# Questions and answers on a small binder for the Host attachment protein

## The site and the starting design

What does this site ask of a binder? It asks for two kinds of chemistry at once. Greasy patches have to be covered by side chains that shun water, yet charged and polar groups sit right beside them, and each of those loses its contact with water when a binder settles on top. A good partner must bury the first kind and offer something suitable to the second.

The target is the Host attachment protein, a bacterial protein, and the binder is a single small protein of 84 residues. Every structure and every outcome here is computed: the effect of each substitution is inferred from how a structure prediction model rates the interface, not measured in a laboratory.

Target sequence: MKDSLMMLIIVSNSTTCRLYRYHHNEHPPLVRLQEINHPENKLKISELVSDKSGHYDASPNNQGSYSPPHDPKEVAIDNFTQEIAHILHQAHTHNGYKKCVLIAPPRIAGLLAQHFNKPDQAFVTQTIKKDIVHLPDHELLDFIEAHLKN

Starting design: GPPELSEADEQIMFEGFKAQAARYARENKGRPLTPEERARADALMRRLFAAYIRERGLTEFTDADFEELMPEVLAEINELLERQ

Folding the sequences together gives this model.
């Protein structure tokens, strides 16, 4: 019964992803497992000030569902969201978690969803579109318990 | 006391490490691995990662941990791939 209530929580923005295990009856109920940082996404901002030629040629025909970004910073963010989607897929297929909650700004949440297959989309039972990855864990816990759907 | 990690929790930590390692290889123009080479490298990485976590009693894997572990992993993978 306790195992059936385990939840994976992914909190991300364009540069940072934190992965947590959550269970209301555990002590502590929220456990941070991993933090992944891509600081080069911020470094690309400083390069944009000096060089605006960030075009990345995408395939002219992407079948209408997804177009790869042209801008190198956009490419880096897309690669990051692919990494996160892969981790979610592995968590799902290893059967250690019953469901996943995703918390990310609207653009990042949208990019992640584009990388999910259909079973992984169902594994993500709630998406909260906010940029709160840097909240201290105790504030994140309060947020989660106030906003999670049962 | 510190939280007890399940095998699933450790798998998530390992998948995060693998994602960072794959990104590192792309940025350093590492050659693509065959499926057999990838499987051998993954098994080696899992062993080294698990030992690293256990030796330090970690409940979280951070960028500092990645910076410490990754050079050792690269050295071992390179030796593995150079052996026929």
């Amino acid at each position: 019964m306790k195992d059936s209530l385990m939840m994976l929580i992914i909190v991300s923005n364009s540069t940072t992803c934190r992965l947590y295990r959550y269970h209301h009856n555990e002590h502590p109920p929220l456990v941070r497992l991993q933090e992944i940082n891509h600081p080069e996404n911020k470094l690309k901002i400083s390069e944009l000030v000096s060089d605006k030629s960030g075009h990345y040629d995408a395939s002219p025909n992407n079948q209408g569902s997804y177009s790869p970004p042209h801008d190198p910073k956009e490419v880096a963010i897309d690669n990051f969201t692919q990494e996160i989607a892969h981790i979610l897929h592995q968590a799902h297929t290893h059967n250690g978690y019953k469901k996943c909650v995703l918390i990310a700004p609207p653009r990042i949440a949208g990019l992640l969803a584009q990388h999910f297959n259909k079973p992984d989309q169902a594994f993500v039972t709630q998406t909260i579109k906010k940029d709160i990855v840097h909240l201290p864990d105790h504030e994140l816990l309060d947020f989660i318990e106030a906003h999670l759907k049962n | 006391g510190p939280p007890e990690l399940s095998e699933a929790d450790e798998q998530i930590m390992f998948e995060g490490f693998k994602a960072q390692a794959a990104r590192y290889a792309r940025e350093n123009k590492g050659r693509p691995l065959t499926p057999e080479e990838r499987a051998r490298a993954d098994a080696l990485m899992r062993r080294l990662f698990a030992a690293y976590i256990r030796e330090r009693g970690l409940t979280e894997f951070t960028d500092a941990d990645f910076e410490e572990l990754m050079p050792e992993v690269l050295a071992e993978i390179n030796e593995l791939l150079e052996r026929q």

Where do the two proteins meet? On the target, one side of the site is a helix face with Glu83, His86, Ile87, Gln90, Ala91 and His94. The other is a strand region running from Val31 to Asn37, with Leu19 and Arg21 nearby and Gly96 and Tyr97 in a loop. The binder lays its helix 1 between them. Its Ile12 packs among Leu19, Ile87, Ala91 and Tyr97, its Asp9 forms a salt bridge with Arg21, and its Glu60, in a loop, forms another with Arg32. This starting design is the first current lead.

## The strand edge and the first helix

Please excuse the basic question, but what does R26G + E60K + D63E do to affinity for the target?

Result: Reduces it, the model predicts, by a plain margin, so the current lead stays. In the lead, the binder's Glu60 packs on the target's Arg32 and pairs with its charge. Lys60 packs on Leu33 instead. In helix 1, Arg26 gives up a light touch on Asn79 and Glu83 when it becomes glycine. In helix 3, Glu63 keeps the hydrogen bond to Asn37 and adds a salt bridge with the target's Lys42. The whole pose shifts. A positive lysine near a positive arginine is a likely handicap, though three substitutions arrive together and none can be blamed alone.

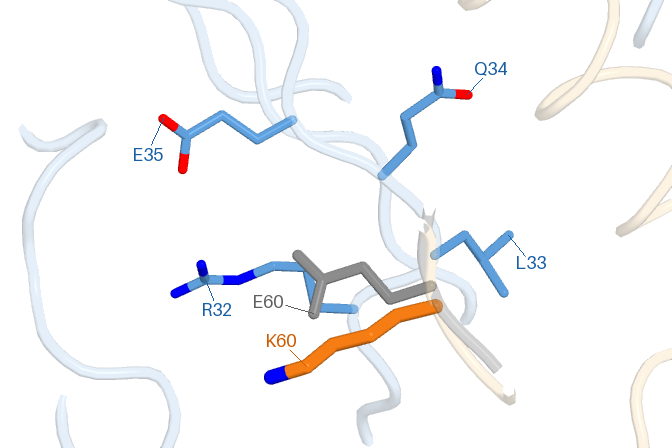
Close-up of E60K, with the old side chain in gray, the new one in orange and the target's Arg32, Leu33, Gln34 and Glu35 in blue. Each close-up shows one of several predicted models, with close polar atoms joined by dashes; the text follows the consensus of the predictions, so the two can differ.

Briefly: Q11E + I12V + F61Y and binding?

Result: Impairs it, by a large predicted margin, and the current lead is unchanged. Residues 11 and 12 sit in the binder's helix 1. Glu11 packs on the target's His94 just as Gln11 does. Val12 gains Leu33 but loses Ile87. In the loop before helix 3, Tyr61 keeps both the backbone pairing with Leu33 and the packing on Gln34 that Phe61 has. Pro3 even picks up Pro28. Valine is smaller than isoleucine and may fill the greasy pocket less well, but the contacts do not account for so large a drop.

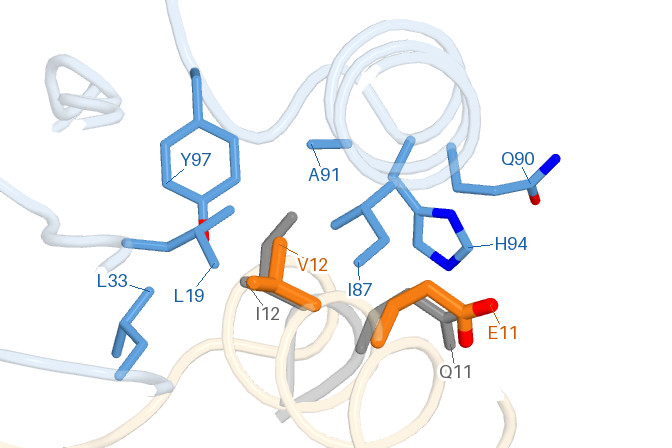
Close-up of I12V and Q11E, with the target's Leu19, Leu33, Ile87, Gln90, Ala91, His94 and Tyr97.

Would the binder bind better or worse after P3V + Q11E?

Result: Better, according to the prediction, and plainly so; both substitutions carry forward into a new current lead. Residue 3 lies in the binder's opening loop, where proline packs on the target's Val31. Val3 reaches Pro28 as well. In helix 1, Glu11 still packs on His94 and now hydrogen-bonds to it. There are costs: Ile12 no longer packs on Leu19, and Met13 loses a backbone hydrogen bond to Gln34. The wider apolar contact at residue 3 may outweigh them, but the two substitutions are not separated.

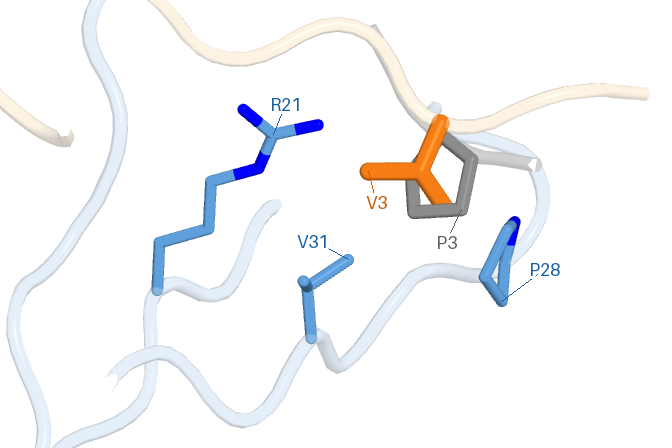
Close-up of P3V, with the target's Arg21, Pro28 and Val31.

## The opening loop, the charged rim and the loop before helix 3

Please excuse another basic question, but what does E4D + R26W do to affinity for the target?

Result: Reduces it, and the predicted loss is large; the current lead holds. In that lead, the backbone of the binder's Glu4, in the opening loop, hydrogen-bonds to the target's Arg21, while Arg26 in helix 1 lightly touches Glu83. With both residues changed, the model cannot settle the binder on the site, so there are no new contacts to read. Aspartate keeps the charge of glutamate, whereas tryptophan swaps a positive group near Glu83 for a bulky aromatic one. That may matter more, but this is only an inference.

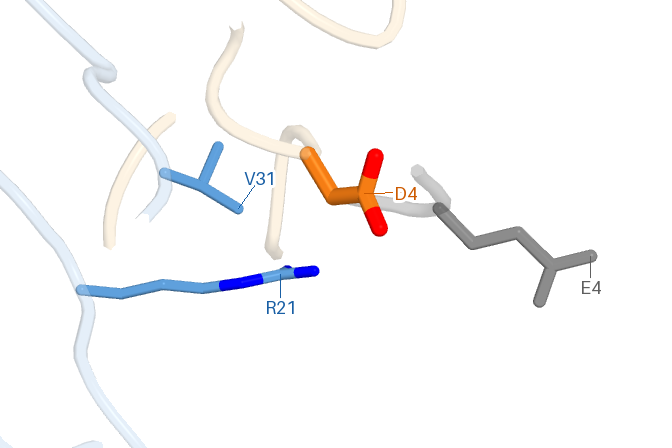
Close-up of E4D, with the variant laid onto the earlier design's pose and the target's Arg21 and Val31 drawn.

Briefly: D9M + R23Y + E60I and binding?

Result: Impairs it, with a large predicted fall that leaves the current lead in place. All three binder residues start out charged and paired. Asp9 in helix 1 has a salt bridge with the target's Arg21 and hydrogen bonds to Tyr97. Arg23, further along the same helix, has one with Glu83 and packs on Pro39. Glu60 has one with Arg32. Methionine, tyrosine and isoleucine carry no charge to replace these, and the model finds no dependable placement for the new design. Losing three charge pairs at once is a reasonable explanation, though not one that ranks the three positions.

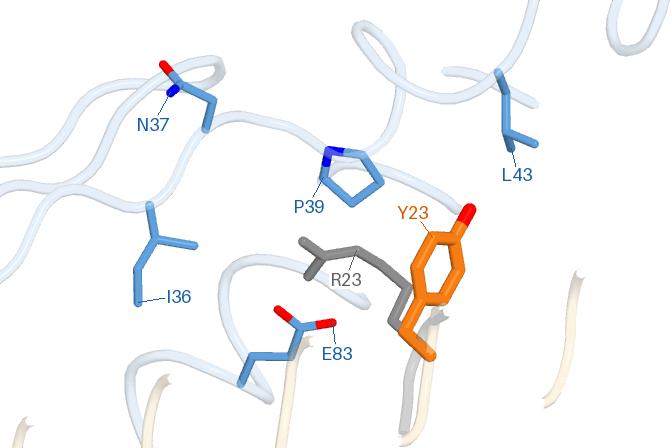
Close-up of R23Y, with the variant laid onto the earlier design's pose and the target's Ile36, Asn37, Pro39, Leu43 and Glu83 drawn.

Would the binder bind better or worse after G16S + R23M + R26N?

Result: Worse, apparently, and by a large predicted margin, so nothing carries forward. All three residues lie in helix 1. Gly16 lightly touches the target's Gln34, Ile36 and Ile87; Arg23 packs on Pro39 and forms the salt bridge with Glu83; Arg26 just brushes Glu83. Once they are replaced, the predicted docking becomes unreliable. Methionine is greasy and uncharged, so it leaves Glu83 without its partner, which probably hurts. The share of the other two substitutions stays unknown.

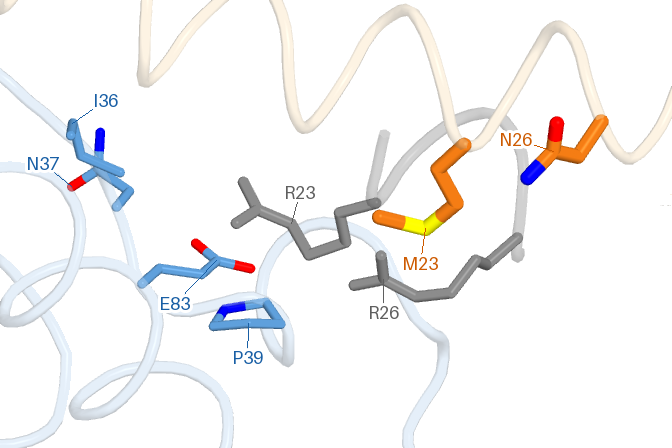
Close-up of R23M and R26N, with the variant laid onto the earlier design's pose and the target's Ile36, Asn37, Pro39 and Glu83 drawn.

What, if the question is not too basic, does E15P + E27A + F61Q do to affinity for the target?

Result: Reduces it, again by a large margin in the prediction, and the current lead stands. In helix 1, the binder's Glu15 hydrogen-bonds to the target's His86 and packs on Gln90, while Glu27 only grazes Pro39 and Leu43. In the loop, Phe61 pairs backbone to backbone with Leu33 and Glu35 and packs on Gln34. None of this can be traced in the new design, whose position the model leaves undecided. Proline fits poorly inside a helix, so E15P is a natural suspect, but F61Q also changes a contact residue.

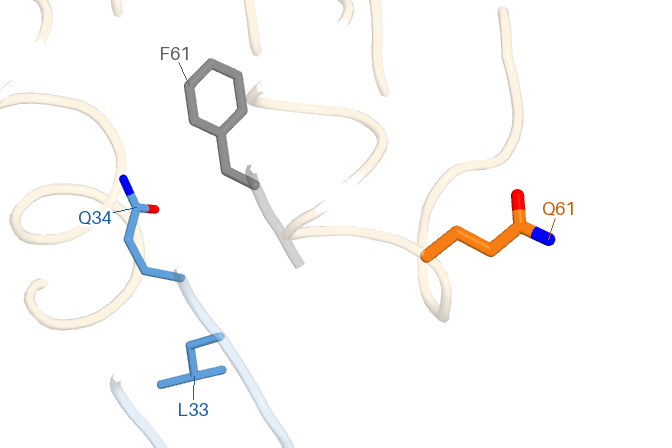
Close-up of F61Q, with the variant laid onto the earlier design's pose and the target's Leu33 and Gln34 drawn.

## The middle of helix 1 and its surroundings

Briefly: A19V + F66M and binding?

Result: Improves it, plainly, in the model's estimate, and both substitutions join the current lead. Residue 19 is in helix 1, facing the target's helix. Alanine there merely grazes Glu83, while Val19 packs on Glu83, His86 and Ile87. In helix 3, Phe66 has no lasting contact and Met66 touches Gln34 lightly. The pose shifts, and the binder's Glu60 is no longer held close to the like-charged Glu35. A larger apolar side chain covering Ile87 is the likeliest gain, though F66M is not ruled out as a contributor.

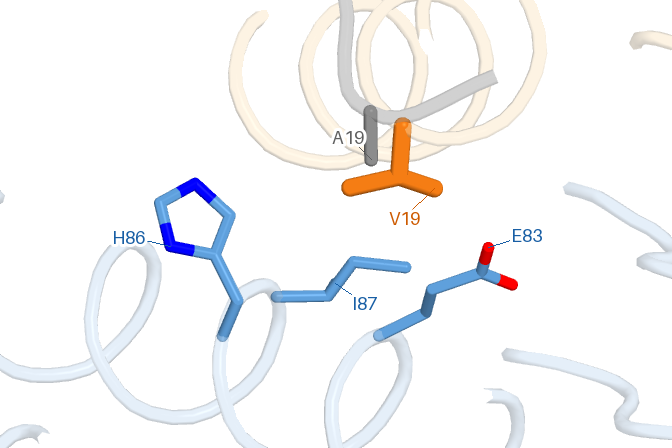
Close-up of A19V, with the target's Glu83, His86 and Ile87.

Would the binder bind better or worse after S6T + Y52A?

Result: Worse, apparently, by a plain predicted margin; the current lead remains. Residue 6, in the opening loop, lightly touches the target's Arg21 both as serine and as threonine. Tyr52, in helix 2, has no steady contact with the target, and neither does Ala52. The contacts therefore leave the loss unexplained. Replacing a large aromatic residue with a small one may disturb the binder's own packing, but nothing at the interface confirms it.

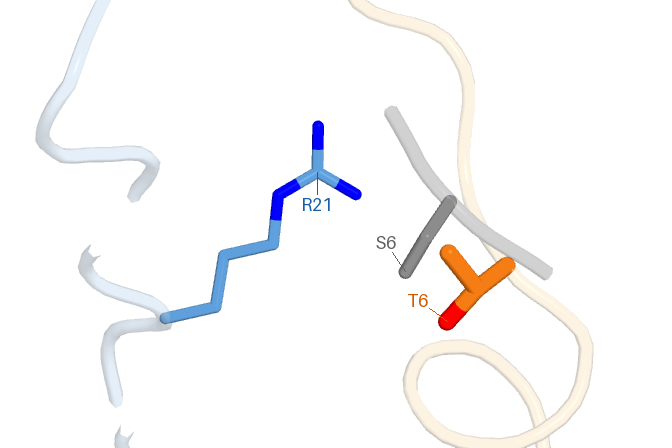
Close-up of S6T, with the target's Arg21.

Please excuse a basic question about charge: what does R26D + E60Q do to affinity for the target?

Result: Leaves it alone, or very nearly, by the model's reckoning, and neither substitution is carried forward. The binder's Gln60 still packs on the target's Arg32 and Leu33, but the salt bridge that Glu60 makes with Arg32 is gone. Asp26 loses the light touch that Arg26 has on Glu83, and Asp9 stops packing on Arg21. Because glutamine is close to glutamate in size and still polar, the packing it preserves may make up for the missing charge.

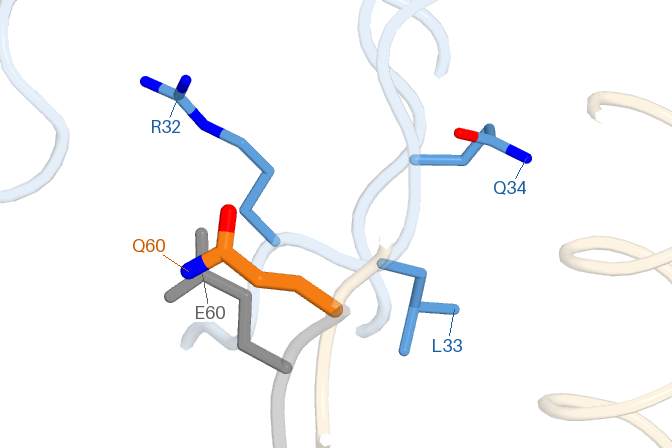
Close-up of E60Q, with the target's Arg32, Leu33 and Gln34.

## The start of the chain and the face of helix 1

Briefly: V3L + T59R and binding?

Result: Impairs it, with a plain predicted loss, so Val3 and Thr59 stay. In the opening loop, Val3 packs firmly on the target's Pro28 and Val31. Leu3 spreads over Arg21, His27, Pro28 and Val31, but touches each only lightly. In the loop before helix 3, residue 59 grazes Arg32 and Leu33 before and after the change. Leucine may simply be too large to sit snugly here, although a second positive charge near Arg32 could also contribute.

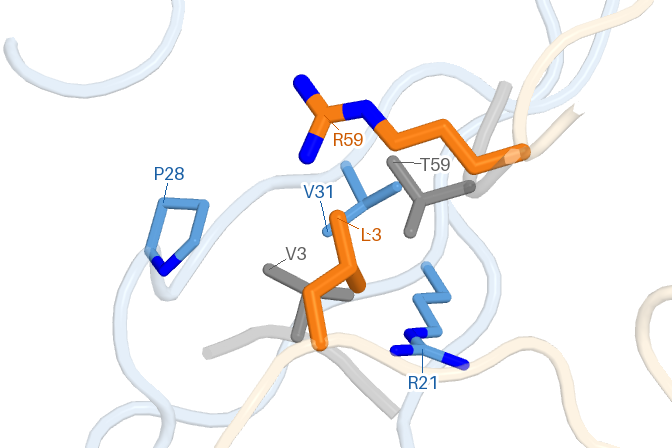
Close-up of V3L and T59R, with the target's Arg21, Pro28 and Val31.

Would the binder bind better or worse after V3A + E15D?

Result: Worse, apparently, and the predicted drop is large; the current lead is kept. Ala3 holds on to the target's Val31 but loses Pro28. In helix 1, Asp15 still packs on Gln90 but no longer hydrogen-bonds to His86. The pose moves, and with it go the backbone hydrogen bond from Ala8 to Tyr97 and the packing of Glu60 on Leu33. Both new side chains are shorter than the old ones, so each may fall short of its partner.

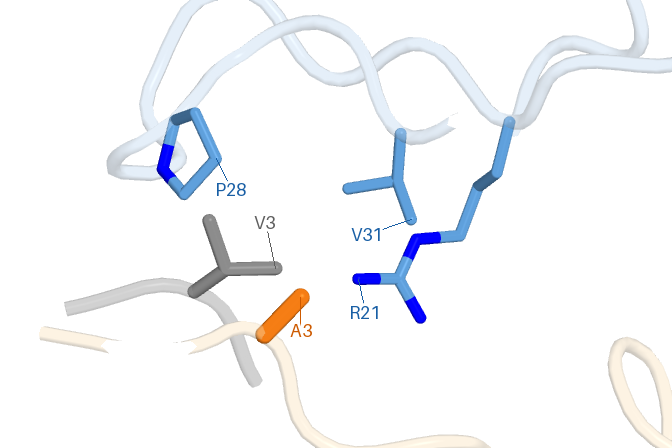
Close-up of V3A, with the target's Arg21, Pro28 and Val31.

Basic as it sounds, what does A8W + V19H do to affinity for the target?

Result: Reduces it, by a large predicted margin, and the current lead is untouched. Both residues are in helix 1. Trp8 keeps Ala8's contacts with the target's Gly96 and Tyr97 and adds His94. His19 hydrogen-bonds to Glu83 but gives up His86 and Ile87. Elsewhere the shifted binder loses Glu11's packing on His94, and Arg23 loses both its hydrogen bond to the backbone of Asn37 and its packing on Pro39. A bulky tryptophan may crowd its neighbors out of place, so that local gains cost more than they bring.

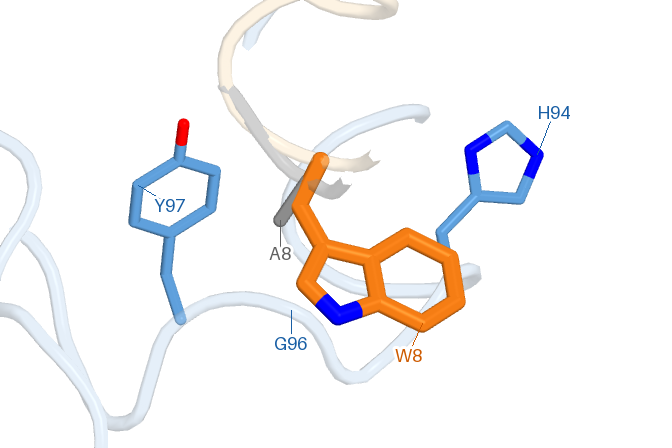
Close-up of A8W, with the target's His94, Gly96 and Tyr97.

Briefly: A8L + E15K and binding?

Result: Impairs it, and the predicted loss is large; both residues revert to the lead's. Leu8 packs on the target's Gly96 but loses Tyr97, along with the backbone hydrogen bond to it. Lys15 still packs on Gln90 but not with the hydrogen bond to His86. The pose shifts, costing Asp9 its backbone hydrogen bond to Tyr97 and Glu11 its packing on His94. Leucine's extra bulk may hold the helix away from the Tyr97 loop, though E15K could be just as much to blame.

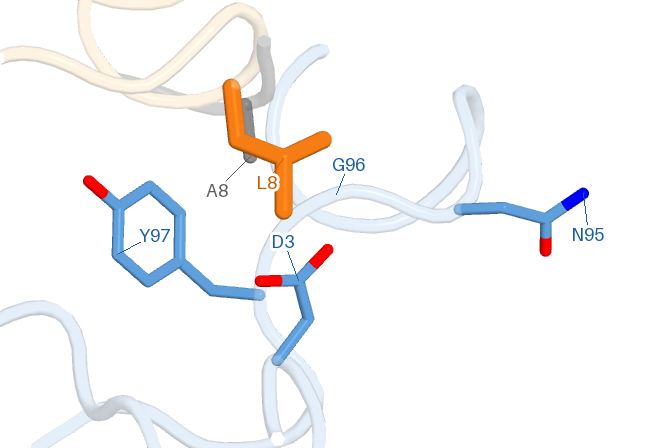
Close-up of A8L, with the target's Asp3, Asn95, Gly96 and Tyr97.

## Loops, helix 3 and the far side

Would the binder bind better or worse after L5F + F61Y + D63G?

Result: Worse, apparently, by a large predicted margin, and the current lead stays. In the opening loop, Phe5 packs on the target's Val31 and Leu33, where Leu5 only skims Arg21 and Leu33. Against that, Tyr61 loses the backbone pairing with Leu33 and the packing on Gln34, and Gly63 loses Asp63's hydrogen bond to Asn37. The pose shifts: Arg23 trades Pro39 for His38, Glu11 leaves His94 and Glu60 leaves Arg32. The larger Phe5 may gain its own contact by displacing others, but the three changes cannot be told apart.

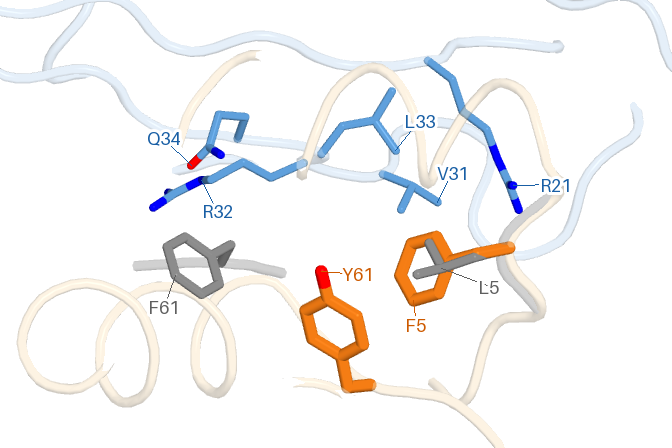
Close-up of L5F and F61Y, with the target's Arg21, Val31, Arg32, Leu33 and Gln34.

One more basic question: what does E7D + D42E + D63N do to affinity for the target?

Result: Raises it, plainly, on the model's prediction, and all three substitutions enter the current lead. The binder's residues 7, in the opening loop, and 42, in helix 2, have no steady contact with the target in either form, and both keep their negative charge. At the start of helix 3, Asp63 hydrogen-bonds to the target's Asn37 but sits close to the like-charged Glu35. Asn63 is neutral, and its backbone hydrogen-bonds to Glu35. Relief from that repulsion is the likely reason, though the other two may have a part.

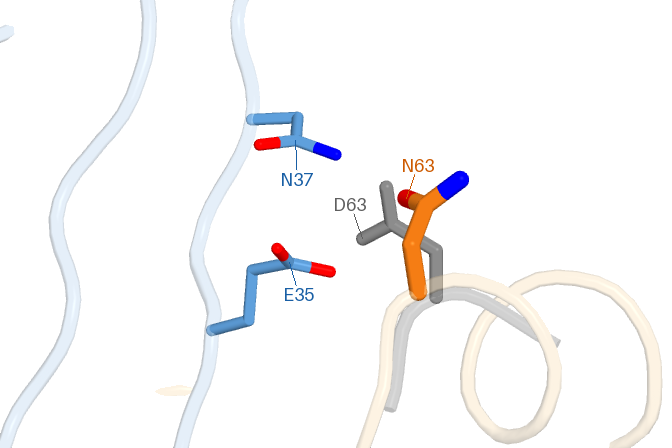
Close-up of D63N, with the target's Glu35 and Asn37.

Briefly: R23T + F61Y and binding?

Result: Impairs it, with a large predicted fall that leaves the lead as it was. The binder's Arg23 has a salt bridge with the target's Glu83 and a hydrogen bond to the backbone of Asn37; Thr23 only packs on His38. Tyr61 loses its backbone pairing with Leu33 and Glu35, and Glu60 comes away from Arg32 and Leu33. The shifted pose does gain contacts, among them Ile12 on Leu19 and Glu15 on Ile87. They seem not to repay the loss, perhaps because the short, uncharged threonine cannot answer Glu83.

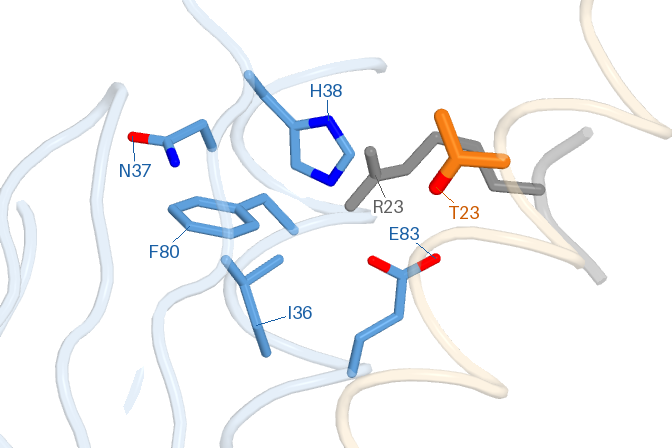
Close-up of R23T, with the target's Ile36, Asn37, His38, Phe80 and Glu83.

Would the binder bind better or worse after D9Q + N63Q?

Result: Worse, apparently, and by a large margin in the prediction; neither substitution is kept. Asp9, in helix 1, has the salt bridge with the target's Arg21, packs on Leu33 and hydrogen-bonds to Tyr97. Asn63 offers its backbone hydrogen bond to Glu35. With glutamine at both positions, the model is unsure where the binder sits. Glutamine is polar but neutral, so Arg21 probably misses its negative partner, although N63Q may add to the damage.

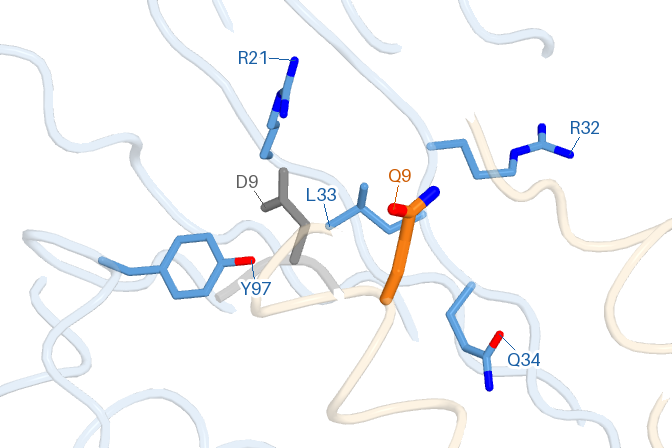
Close-up of D9Q, with the variant laid onto the earlier design's pose and the target's Arg21, Arg32, Leu33, Gln34 and Tyr97 drawn.

Please excuse a basic question about residues far from the target: what does R56H + L74A + A75P do to affinity?

Result: Reduces it, by a plain predicted margin, and the current lead is retained. Residue 56 is in the binder's helix 2, and residues 74 and 75 are in helix 3. None has a steady contact with the target before or after, yet the pose shifts. The contacts give no direct reason. A smaller side chain at 74 and a proline within a helix could disturb the binder's own fold, which is an inference only.

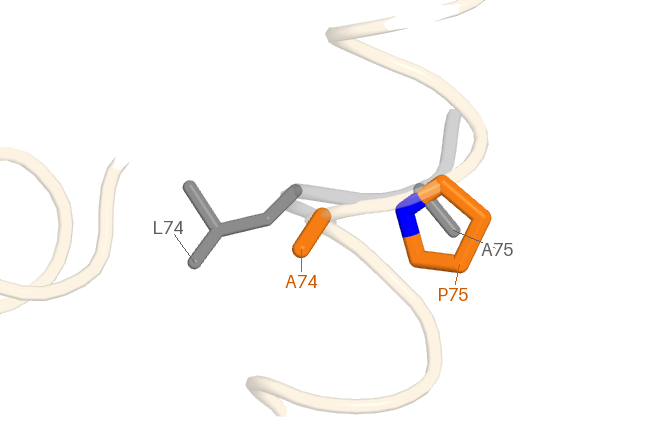
Close-up of L74A and A75P, with the old binder laid onto the new pose and no target residue close enough to be drawn.

## What this target wants from a binder

Which design ends up best? It is the lead formed by E7D + D42E + D63N on top of P3V, Q11E, A19V and F66M, and it is predicted to bind far better than the starting design.

Final design: GPVELSDADEEIMFEGFKVQAARYARENKGRPLTPEERARAEALMRRLFAAYIRERGLTEFTNADMEELMPEVLAEINELLERQ

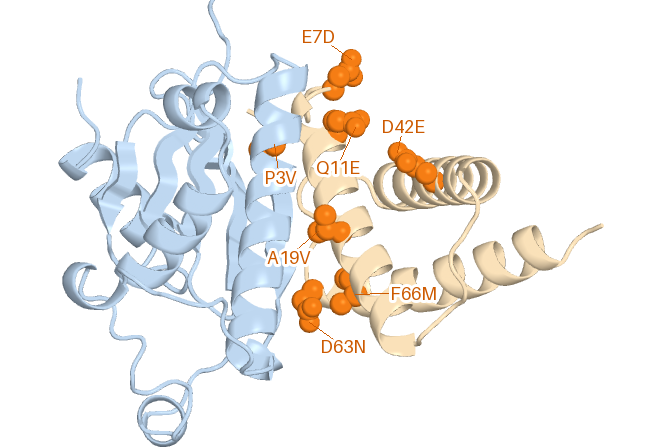
The whole final complex, with the target in pale blue, the binder in pale orange and the side chains that differ from the starting design shown as orange spheres.

Which positions carry the interface? On the binder, helix 1 does most of the work, and the predictions favor a mix of chemistry along it. Residue 8 is best kept small: Ala8 lies against Gly96 and Tyr97, and both larger replacements come with large losses. Residue 9 should be aspartate, facing Arg21. Residue 12 favors isoleucine among the greasy residues of the target, and residue 19 favors valine over Glu83, His86 and Ile87. Residue 15 should stay glutamate, near His86 and Gln90, since proline, aspartate and lysine all accompany large drops. Residue 23 should stay arginine, opposite Glu83, since tyrosine, methionine and threonine do no better.

What do the loops need? Residue 3 suits a mid-sized apolar side chain against Pro28 and Val31: valine appears in the lead, while alanine and leucine both come with losses. Phe61 is worth keeping, as tyrosine and glutamine appear only in designs that fall far. At residue 60, near Arg32, glutamate works and glutamine seems tolerable, but lysine and isoleucine turn up in weaker designs. At residue 63, beside Glu35, asparagine looks better than aspartate.

What should be avoided? The predictions advise against stripping charge from residues 9 and 23, adding bulk at residue 8, and placing proline within a helix. Contact-free positions also deserve care, because changes there can accompany a loss. Nearly all of this rests on substitutions made together, so each position's share remains uncertain, and whether any of these designs truly binds is unknown.